Designing a minibinder against the PhnB protein

How does a small protein grip a surface where oily side chains lie among charged ones? That is the problem posed by this site on the PhnB protein from Verrucomicrobiales. Its valines and phenylalanines offer nonpolar surface to bury, but covering the neighbouring polar groups costs them their water, and a binder must offer something in return. Nothing here is measured: every structure and outcome comes from computational prediction.

The target: MSTSTTPIYVPVGYRSITPSLTVKDASVALKFYEAAFGAVLGLRLTDPQTGGVAHAEFRIGDSTLMISDEYPGYQCWAPEVGKGGLFMIYVPDVDAAFQKALKVGAFEVQGPADQFYGDRTARVNDPFGYRWTLAQRVKDVSEAEMTRLMAKWQAA

The starting binder, 73 residues long: MKEFKVKVVNLEKEEFLDYKVSEELFEELKEESKKPPKQIIVVLDGKEYKGILKVYVTPEKNSAVIFQEELPQ

Computed backbone of the complex, before any changes:
Amino acid sequence: MSTSTTPIYVPVGYRSITPSLTVKDASVALKFYEAAFGAVLGLRLTDPQTGGVAHAEFRIGDSTLMISDEYPGYQCWAPEVGKGGLFMIYVPDVDAAFQKALKVGAFEVQGPADQFYGDRTARVNDPFGYRWTLAQRVKDVSEAEMTRLMAKWQAA
Amino acid sequence: MKEFKVKVVNLEKEEFLDYKVSEELFEELKEESKKPPKQIIVVLDGKEYKGILKVYVTPEKNSAVIFQEELPQ
Repeated sequence: MSTSTTPIYVPVGYRSITPSLTVKDASVALKFYEAAFGAVLGLRLTDPQTGGVAHAEFRIGDSTLMISDEYPGYQCWAPEVGKGGLFMIYVPDVDAAFQKALKVGAFEVQGPADQFYGDRTARVNDPFGYRWTLAQRVKDVSEAEMTRLMAKWQAA
Repeated sequence: MKEFKVKVVNLEKEEFLDYKVSEELFEELKEESKKPPKQIIVVLDGKEYKGILKVYVTPEKNSAVIFQEELPQ
């Protein structure tokens, strides 16, 4: 019995989109993501010429991300701190997650607050160029109610 | 009035130290952070720290973090 002719095109454990982060110090960044967000390291491939991280994979909750050191030959450059992509992480306790992230080296952008759309959120910038919203769904808000609340929020 | 802060972080030992620093020192750290990553040495309150520097600047906040590396065996 053979299944080798047409593999399933999305590997097990992945989704159609997987974020790929470029940072200057991926080995340090991986330790930071473990401490701040509970990241679990998976595959790690070392660049034999530099000793750096050519490619690594880590999981936060049910989501896989990739990370590497800068690779100029493929025009992969780290963003400046505060200038990179923005991600949202759903966590069971935003207040605790925010304090943990700051403790281990993240930079505060916005402390925990309830938002009109039903999440309690906080925002930090990591030291490697990426931005993170920590979120906890605390209330279900319908699309119609969000539209009404958004109008009030802007008028205030 | 802006404050200038440096945090020293040792993730392996779970040690975290906060310092207020002069604007002059912070501007030197900011310029150093623009260079390719390398270990820096900085003296804070008479103590020497060696690690990898990251800097974050907004109109309201000027913050840096130094990640201390674990010593070789």

At the outset, the binder's Phe67 lies against the target's Val28, Phe32, Pro127 and Phe128. Binder Leu11 and Phe16 meet the target's helices, while binder Tyr56, Ser63 and Val65 cover target Phe107. Every change is made to the binder, and each variant is built from and compared with the incumbent, the best design so far.

Does K54M make the binder bind the target better?

Result: No, it is predicted to bind worse. Methionine touches the target's Pro127 and Phe128, just as lysine does from this strand position. Removing the charge gains no new partner, and the contacts do not explain the loss. Lys54 stays.

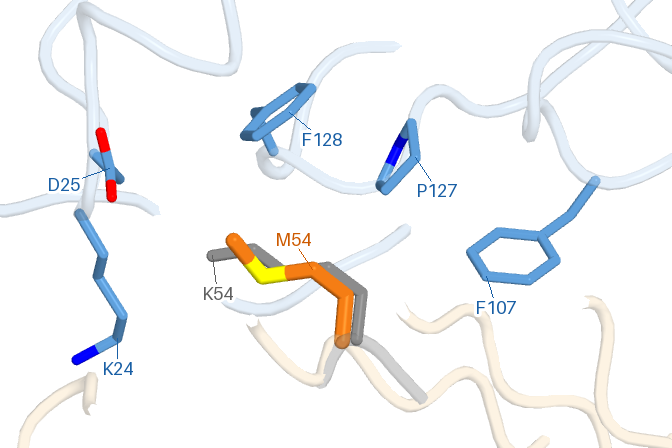
K54M near target Asp25, Pro127 and Phe128, with the old side chain gray, the new one orange and target residues blue. Here and below, any dashes link polar atoms that lie close in one sampled model; some don't hold up in repeat predictions, and the text doesn't count them.

Does L11K/I52M/K54R/F67Y improve complementarity at the interface?

Result: No, predicted binding worsens greatly. The variant cannot be placed reliably on the target. It puts a charge where binder Leu11 meets target Phe32 and Val104, and adds a hydroxyl to Phe67 in nonpolar surroundings. Either could be costly, but the four changes cannot be separated, and all are dropped.

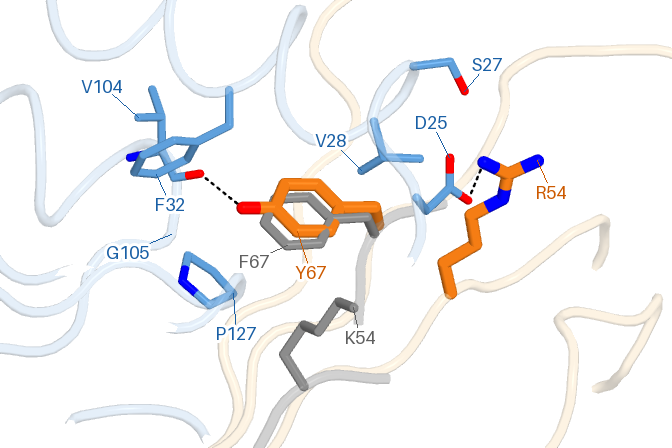
F67Y and K54R with target Asp25, Val28, Phe32 and Pro127.

Does K7L/K54Q/K61R/F67W disrupt the binder's association with the target?

Result: Yes, the predicted disruption is severe. Again no trustworthy arrangement emerges. Binder Lys7 and Lys61 only graze the target, whereas Lys54 and Phe67 both lean on target Pro127 and Phe128. Tryptophan may be too large for that space, though this is not tested alone. The starting design remains the incumbent.

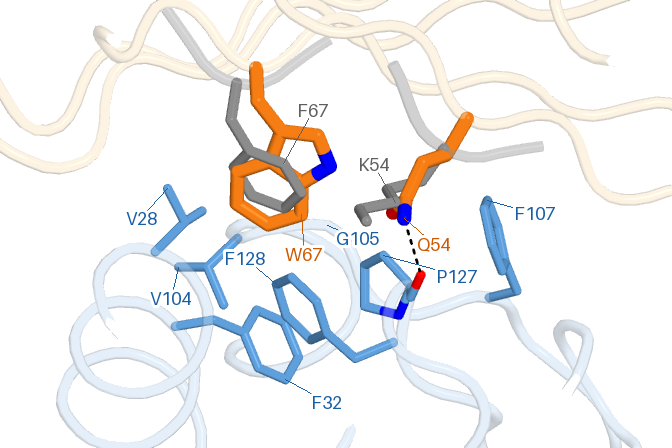
F67W and K54Q with target Val28, Phe32, Pro127 and Phe128.

If we swap in F16S, does the binder hold onto the target any differently?

Result: Yes, it is predicted to hold on better. The strand residue Phe16 rests against target Lys103 and Val104; serine instead hydrogen-bonds to the backbone of Lys103. Binder Glu14 also reaches target Ala35 and forms a salt bridge with target Lys100. These gains apparently outweigh what is lost, including binder Leu11's contact with target Val104. This variant becomes the incumbent.

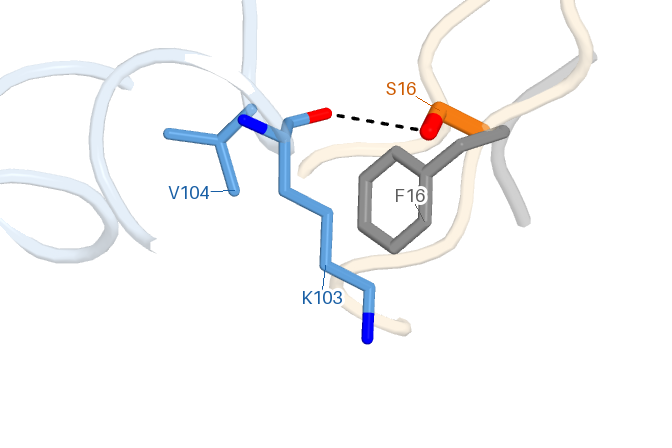
F16S beside target Lys103 and Val104.

Is S16V harmful or helpful to the complex?

Result: Very harmful, by prediction. The binder no longer takes up a dependable position. Valine lacks a hydroxyl to bond with the backbone of target Lys103, but so does the phenylalanine that gives a defined complex at the start. Valine's branched shape may also matter. Ser16 stays.

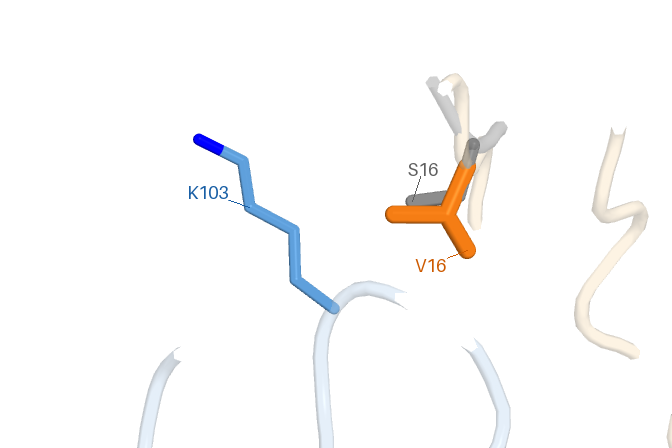
S16V beside target Lys103.

Does K7S/L11W/Y56W/K61N make the binder bind better?

Result: No, it is predicted to bind far worse. Binder Trp11 spreads further than leucine, adding target Val28, Ala35 and Val104, and Trp56 reaches target Val109. Yet the binder loses the hydrogen bonds from Tyr56 to target Asn125 and from Lys61 to the backbone of target Glu108, along with Glu14's salt bridge. Wider coverage seems not to repay those polar losses, and the set is discarded.

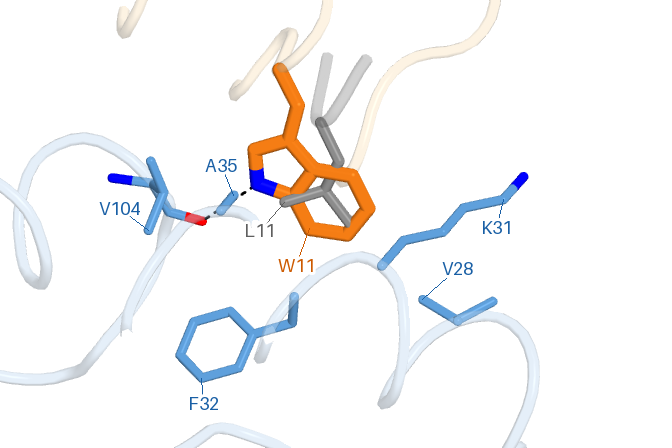
L11W among target Val28, Lys31, Phe32, Ala35 and Val104.

Does V55I improve complementarity with the target?

Result: No, predicted binding is essentially unchanged. Binder Val55 only brushes target Val81 and Phe107, and isoleucine makes no lasting contact. Side chains alternate between the faces of a strand, so this one probably points away from the interface. Val55 is retained.

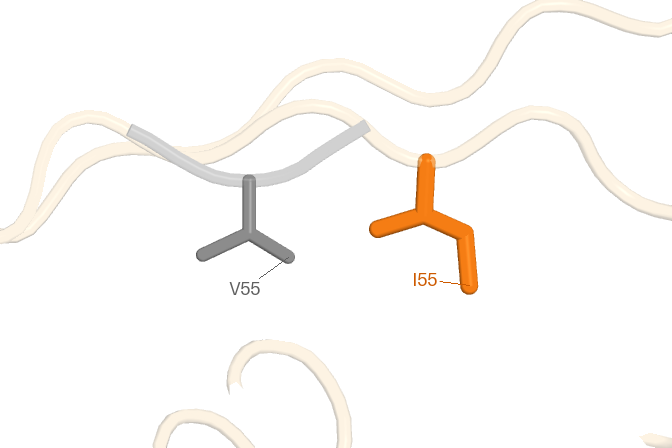
V55I, with the old binder laid onto the new pose and no target residue close enough to draw.

Does F67K disrupt the association?

Result: Yes, it is predicted to disrupt it badly, leaving no reliable bound arrangement. The binder's Phe67 ring nestles among target Val28, Phe32, Gly105, Pro127 and Phe128. Lysine removes that broad nonpolar face and brings a charge that is presumably expensive to bury. Here a single change shows the importance of this position, and Phe67 stays.

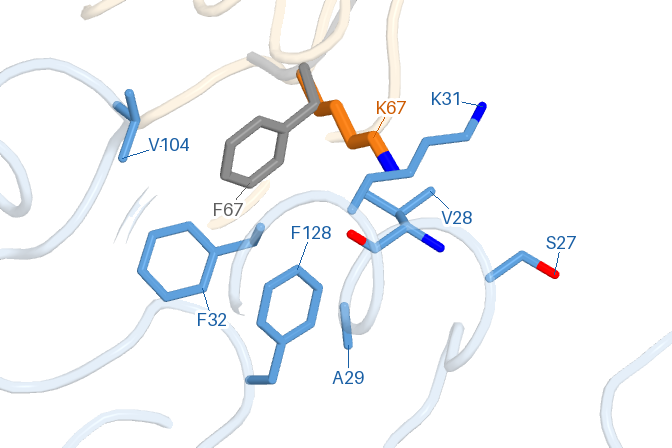
F67K laid onto the earlier design's pose, near target Val28, Phe32 and Phe128.

If we swap in S16A, does the binder hold on any differently?

Result: Yes, its predicted hold weakens. Alanine still touches target Lys103 but cannot make serine's hydrogen bond, and binder Glu14 loses some contact with target Lys100. The hydroxyl appears to be what makes a small side chain useful here, so Ser16 is kept.

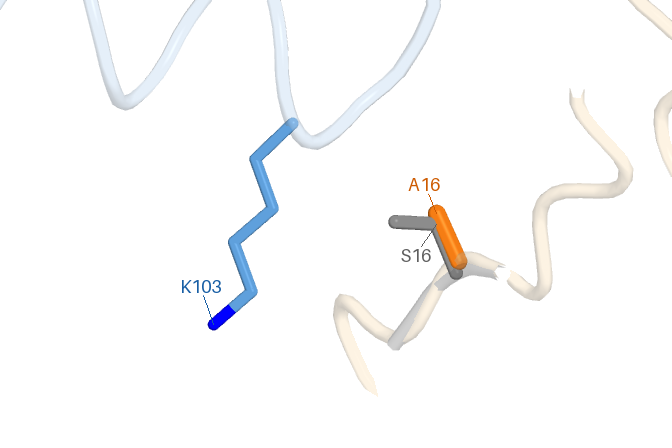
S16A beside target Lys103.

Is A64I harmful or helpful to the complex?

Result: Markedly harmful, according to the prediction. Binder Ala64 hardly reaches target Phe107, and isoleucine finds no regular partner, so direct contacts do not account for this. The added bulk might crowd the binder's own core and disturb the strand carrying Val65 and Phe67. Ala64 stays.

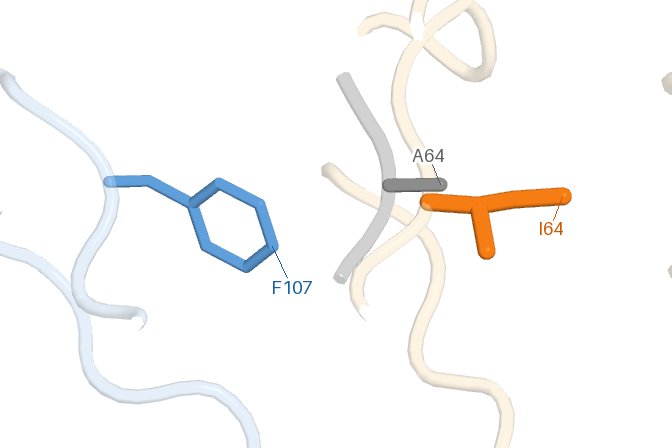
A64I near target Phe107.

Does E12Q make the binder bind better?

Result: No, it is predicted to bind worse. The binder's loop residue Glu12 forms a salt bridge with target Lys31, while the similarly sized but neutral glutamine drifts out of contact. Binder Glu69 takes up Lys31 instead, apparently without making up the difference. Glu12 stays.

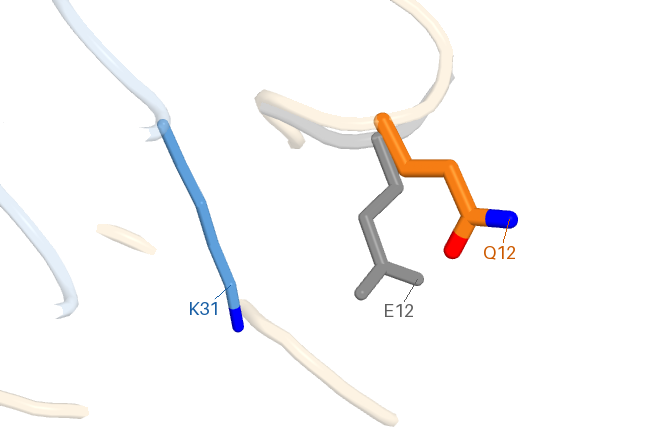
E12Q near target Lys31.

Does V9A/E14D/I52N/K54F improve complementarity at the interface?

Result: No, predicted binding worsens. Binder Asp14 pairs with both Lys100 and Lys103 of the target but gives up Ala35, and Ala9 scarcely reaches target Val104, which valine covers. Binder Asn52 meets target Val28, while Phe54 keeps lysine's partners. An extra salt bridge does not guarantee a gain, and none of these changes is kept.

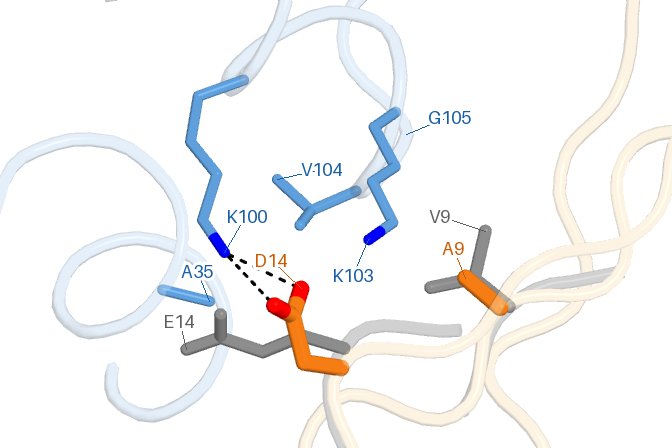
E14D and V9A with target Ala35, Lys100, Lys103 and Val104.

Does T58D disrupt the binder's association with the target?

Result: No, association is predicted to be promoted. Binder Thr58 has no regular partner, whereas aspartate lies against target Val81 and Phe107 and hydrogen-bonds to target Asn125, whose amide suits a carboxylate. Those are the partners that binder Tyr56 has held until now, which suggests that the strand shifts along the target. This variant is the new incumbent.

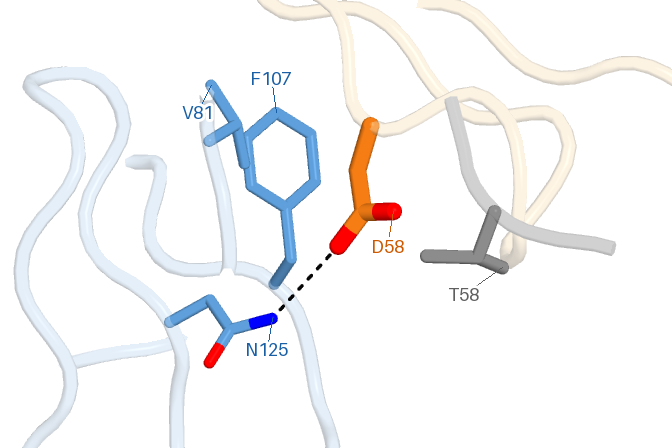
T58D with target Val81, Phe107 and Asn125, the old binder laid onto the new pose.

If we swap in E14N/S16D/D58N/K61R, does the binder hold on any differently?

Result: Yes, its predicted hold is far weaker. Binder Asp16 gains a salt bridge to target Lys103, but Asn14 loses the one to target Lys100, and Asn58 lets go of target Val81 and Asn125. Binder Ser63 also leaves target Phe107. Loosening two regions at once may explain the fall, though no single change can be blamed. The incumbent stands.

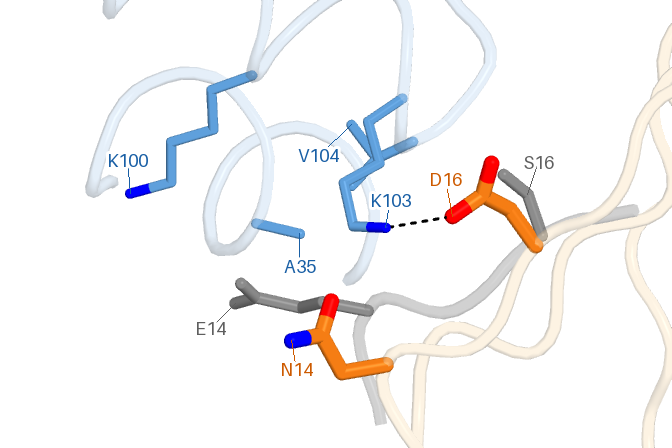
E14N and S16D with target Ala35, Lys100, Lys103 and Val104.

Is P36K harmful or helpful to the complex?

Result: Neither; the prediction is roughly neutral. This binder loop position stays clear of the target as proline or as lysine, so the new charge has nothing there to pair with. Pro36 is retained.

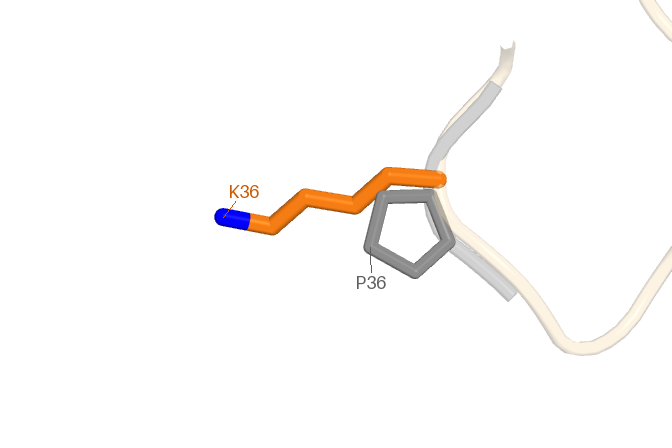
P36K, with no target residue close enough to draw.

Does L11F/S16F/I40S/Y56F make the binder bind better?

Result: Yes, predicted binding goes up. Binder Phe11 adds target Ala35 to leucine's partners, Lys31 and Phe32. Binder Tyr56 by now sits against target Pro127 and Phe128, and without its hydroxyl the ring also meets target Val28. Position 40 stays out of contact.

The restored Phe16 covers target Lys103 and Val104, while binder Lys7 now supplies the hydrogen bond to the Lys103 backbone. That handover may be why phenylalanine is acceptable where serine earlier beat it, even as binder Glu14 loses its salt bridge. The credit belongs to the group, and all four changes enter the incumbent.

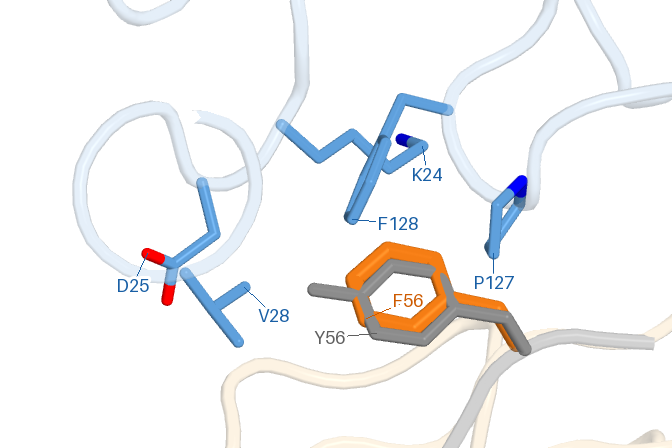
Y56F with target Val28, Pro127 and Phe128.

Does S33A/P37G/D58Y/S63Q improve complementarity with the target?

Result: No, predicted binding stays about the same. Binder Tyr58 reproduces aspartate's contacts with target Val81, Phe107 and Asn125, hydrogen bond included, and Gln63 meets Phe107 as serine does. Positions 33 and 37 make little or no contact. This suggests that position 58 can do its job without a charge. The incumbent is unchanged.

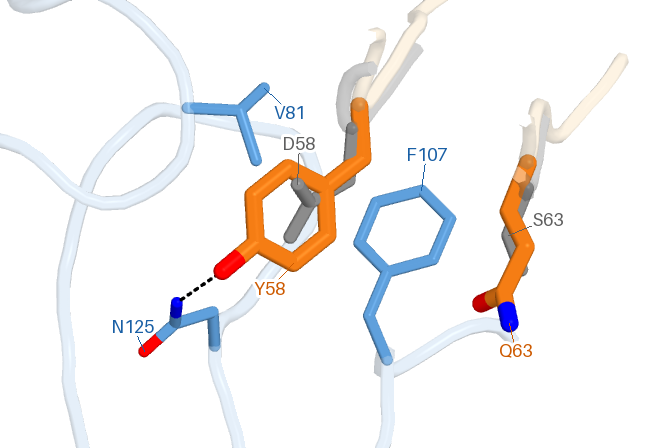
D58Y and S63Q with target Val81, Phe107 and Asn125.

Does F11Q/E12G/E60K/F67L disrupt the association?

Result: Yes, the predicted disruption is large. Binder Gln11 bonds to the backbone of target Val28 but abandons target Phe32 and Ala35, and reversing the charge at position 60 breaks a salt bridge with target Lys83. Leu67 keeps the ring's partners with a smaller side chain. Binder Lys7 also disengages, and Glu69 approaches the like charge of target Asp25. With so many possible causes, the blame is unassigned and the set is dropped.

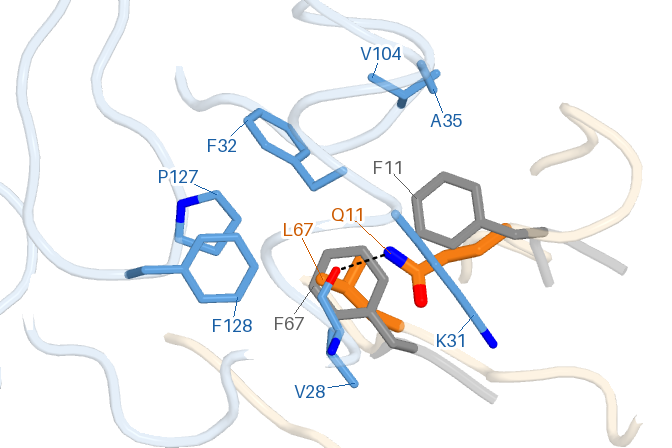
F67L and F11Q with target Val28, Phe32, Ala35, Pro127 and Phe128.

If we swap in E69Y, does the binder hold on any differently?

Result: Yes, its predicted hold weakens. Binder Glu69 only skims target Val28 and Lys31, while tyrosine settles against Val28. The added contact does not explain a loss; perhaps a negative charge near Lys31 is worth more than the ring. Glu69 stays.

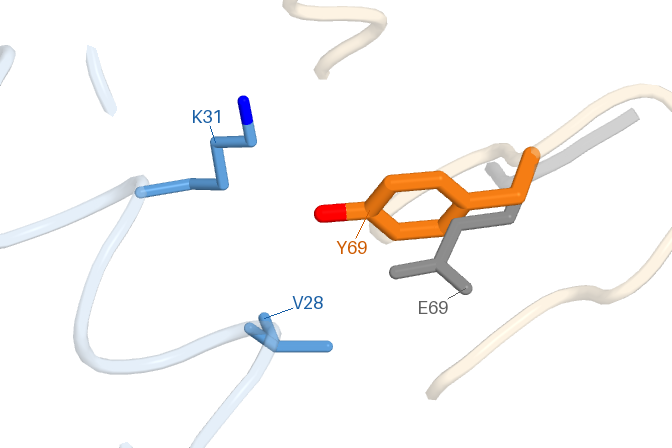
E69Y near target Val28 and Lys31.

The best design overall carries L11F/I40S/Y56F/T58D, with position 16 back at its original phenylalanine. It is predicted to bind far better than the start, and its interface is modelled with confidence.

Its sequence: MKEFKVKVVNFEKEEFLDYKVSEELFEELKEESKKPPKQSIVVLDGKEYKGILKVFVDPEKNSAVIFQEELPQ

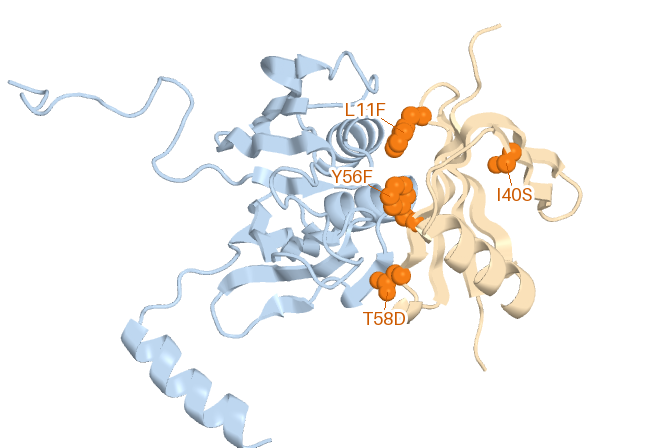
The whole final complex, with the target pale blue, the binder pale orange and side chains that differ from the start as orange spheres.

What, then, does this target want? The predictions favor a nonpolar centre, with binder Phe56 and Phe67 against target Val28, Pro127 and Phe128, and binder Val65 and Ser63 over target Phe107. Every variant replacing Phe67 fares far worse, though only lysine is tested alone. The favored design also lays Phe11 over target Lys31, Phe32 and Ala35, and Phe16 over target Lys103 and Val104.

Around that centre, the predictions favor well-matched polar groups. Position 58 needs to reach target Val81 and Phe107 while hydrogen-bonding to target Asn125, as aspartate and tyrosine both do. The backbone of target Lys103 takes a hydrogen bond from binder Ser16 or, in the final design, Lys7. Binder Lys54 pairs with target Asp25, and binder Glu60 with target Lys83.

The predictions argue against a charge at position 67, isoleucine at 64, and valine or alanine at 16. They also discourage giving up the binder's charges at 12, 54 and 69, even for a side chain that touches more of the target.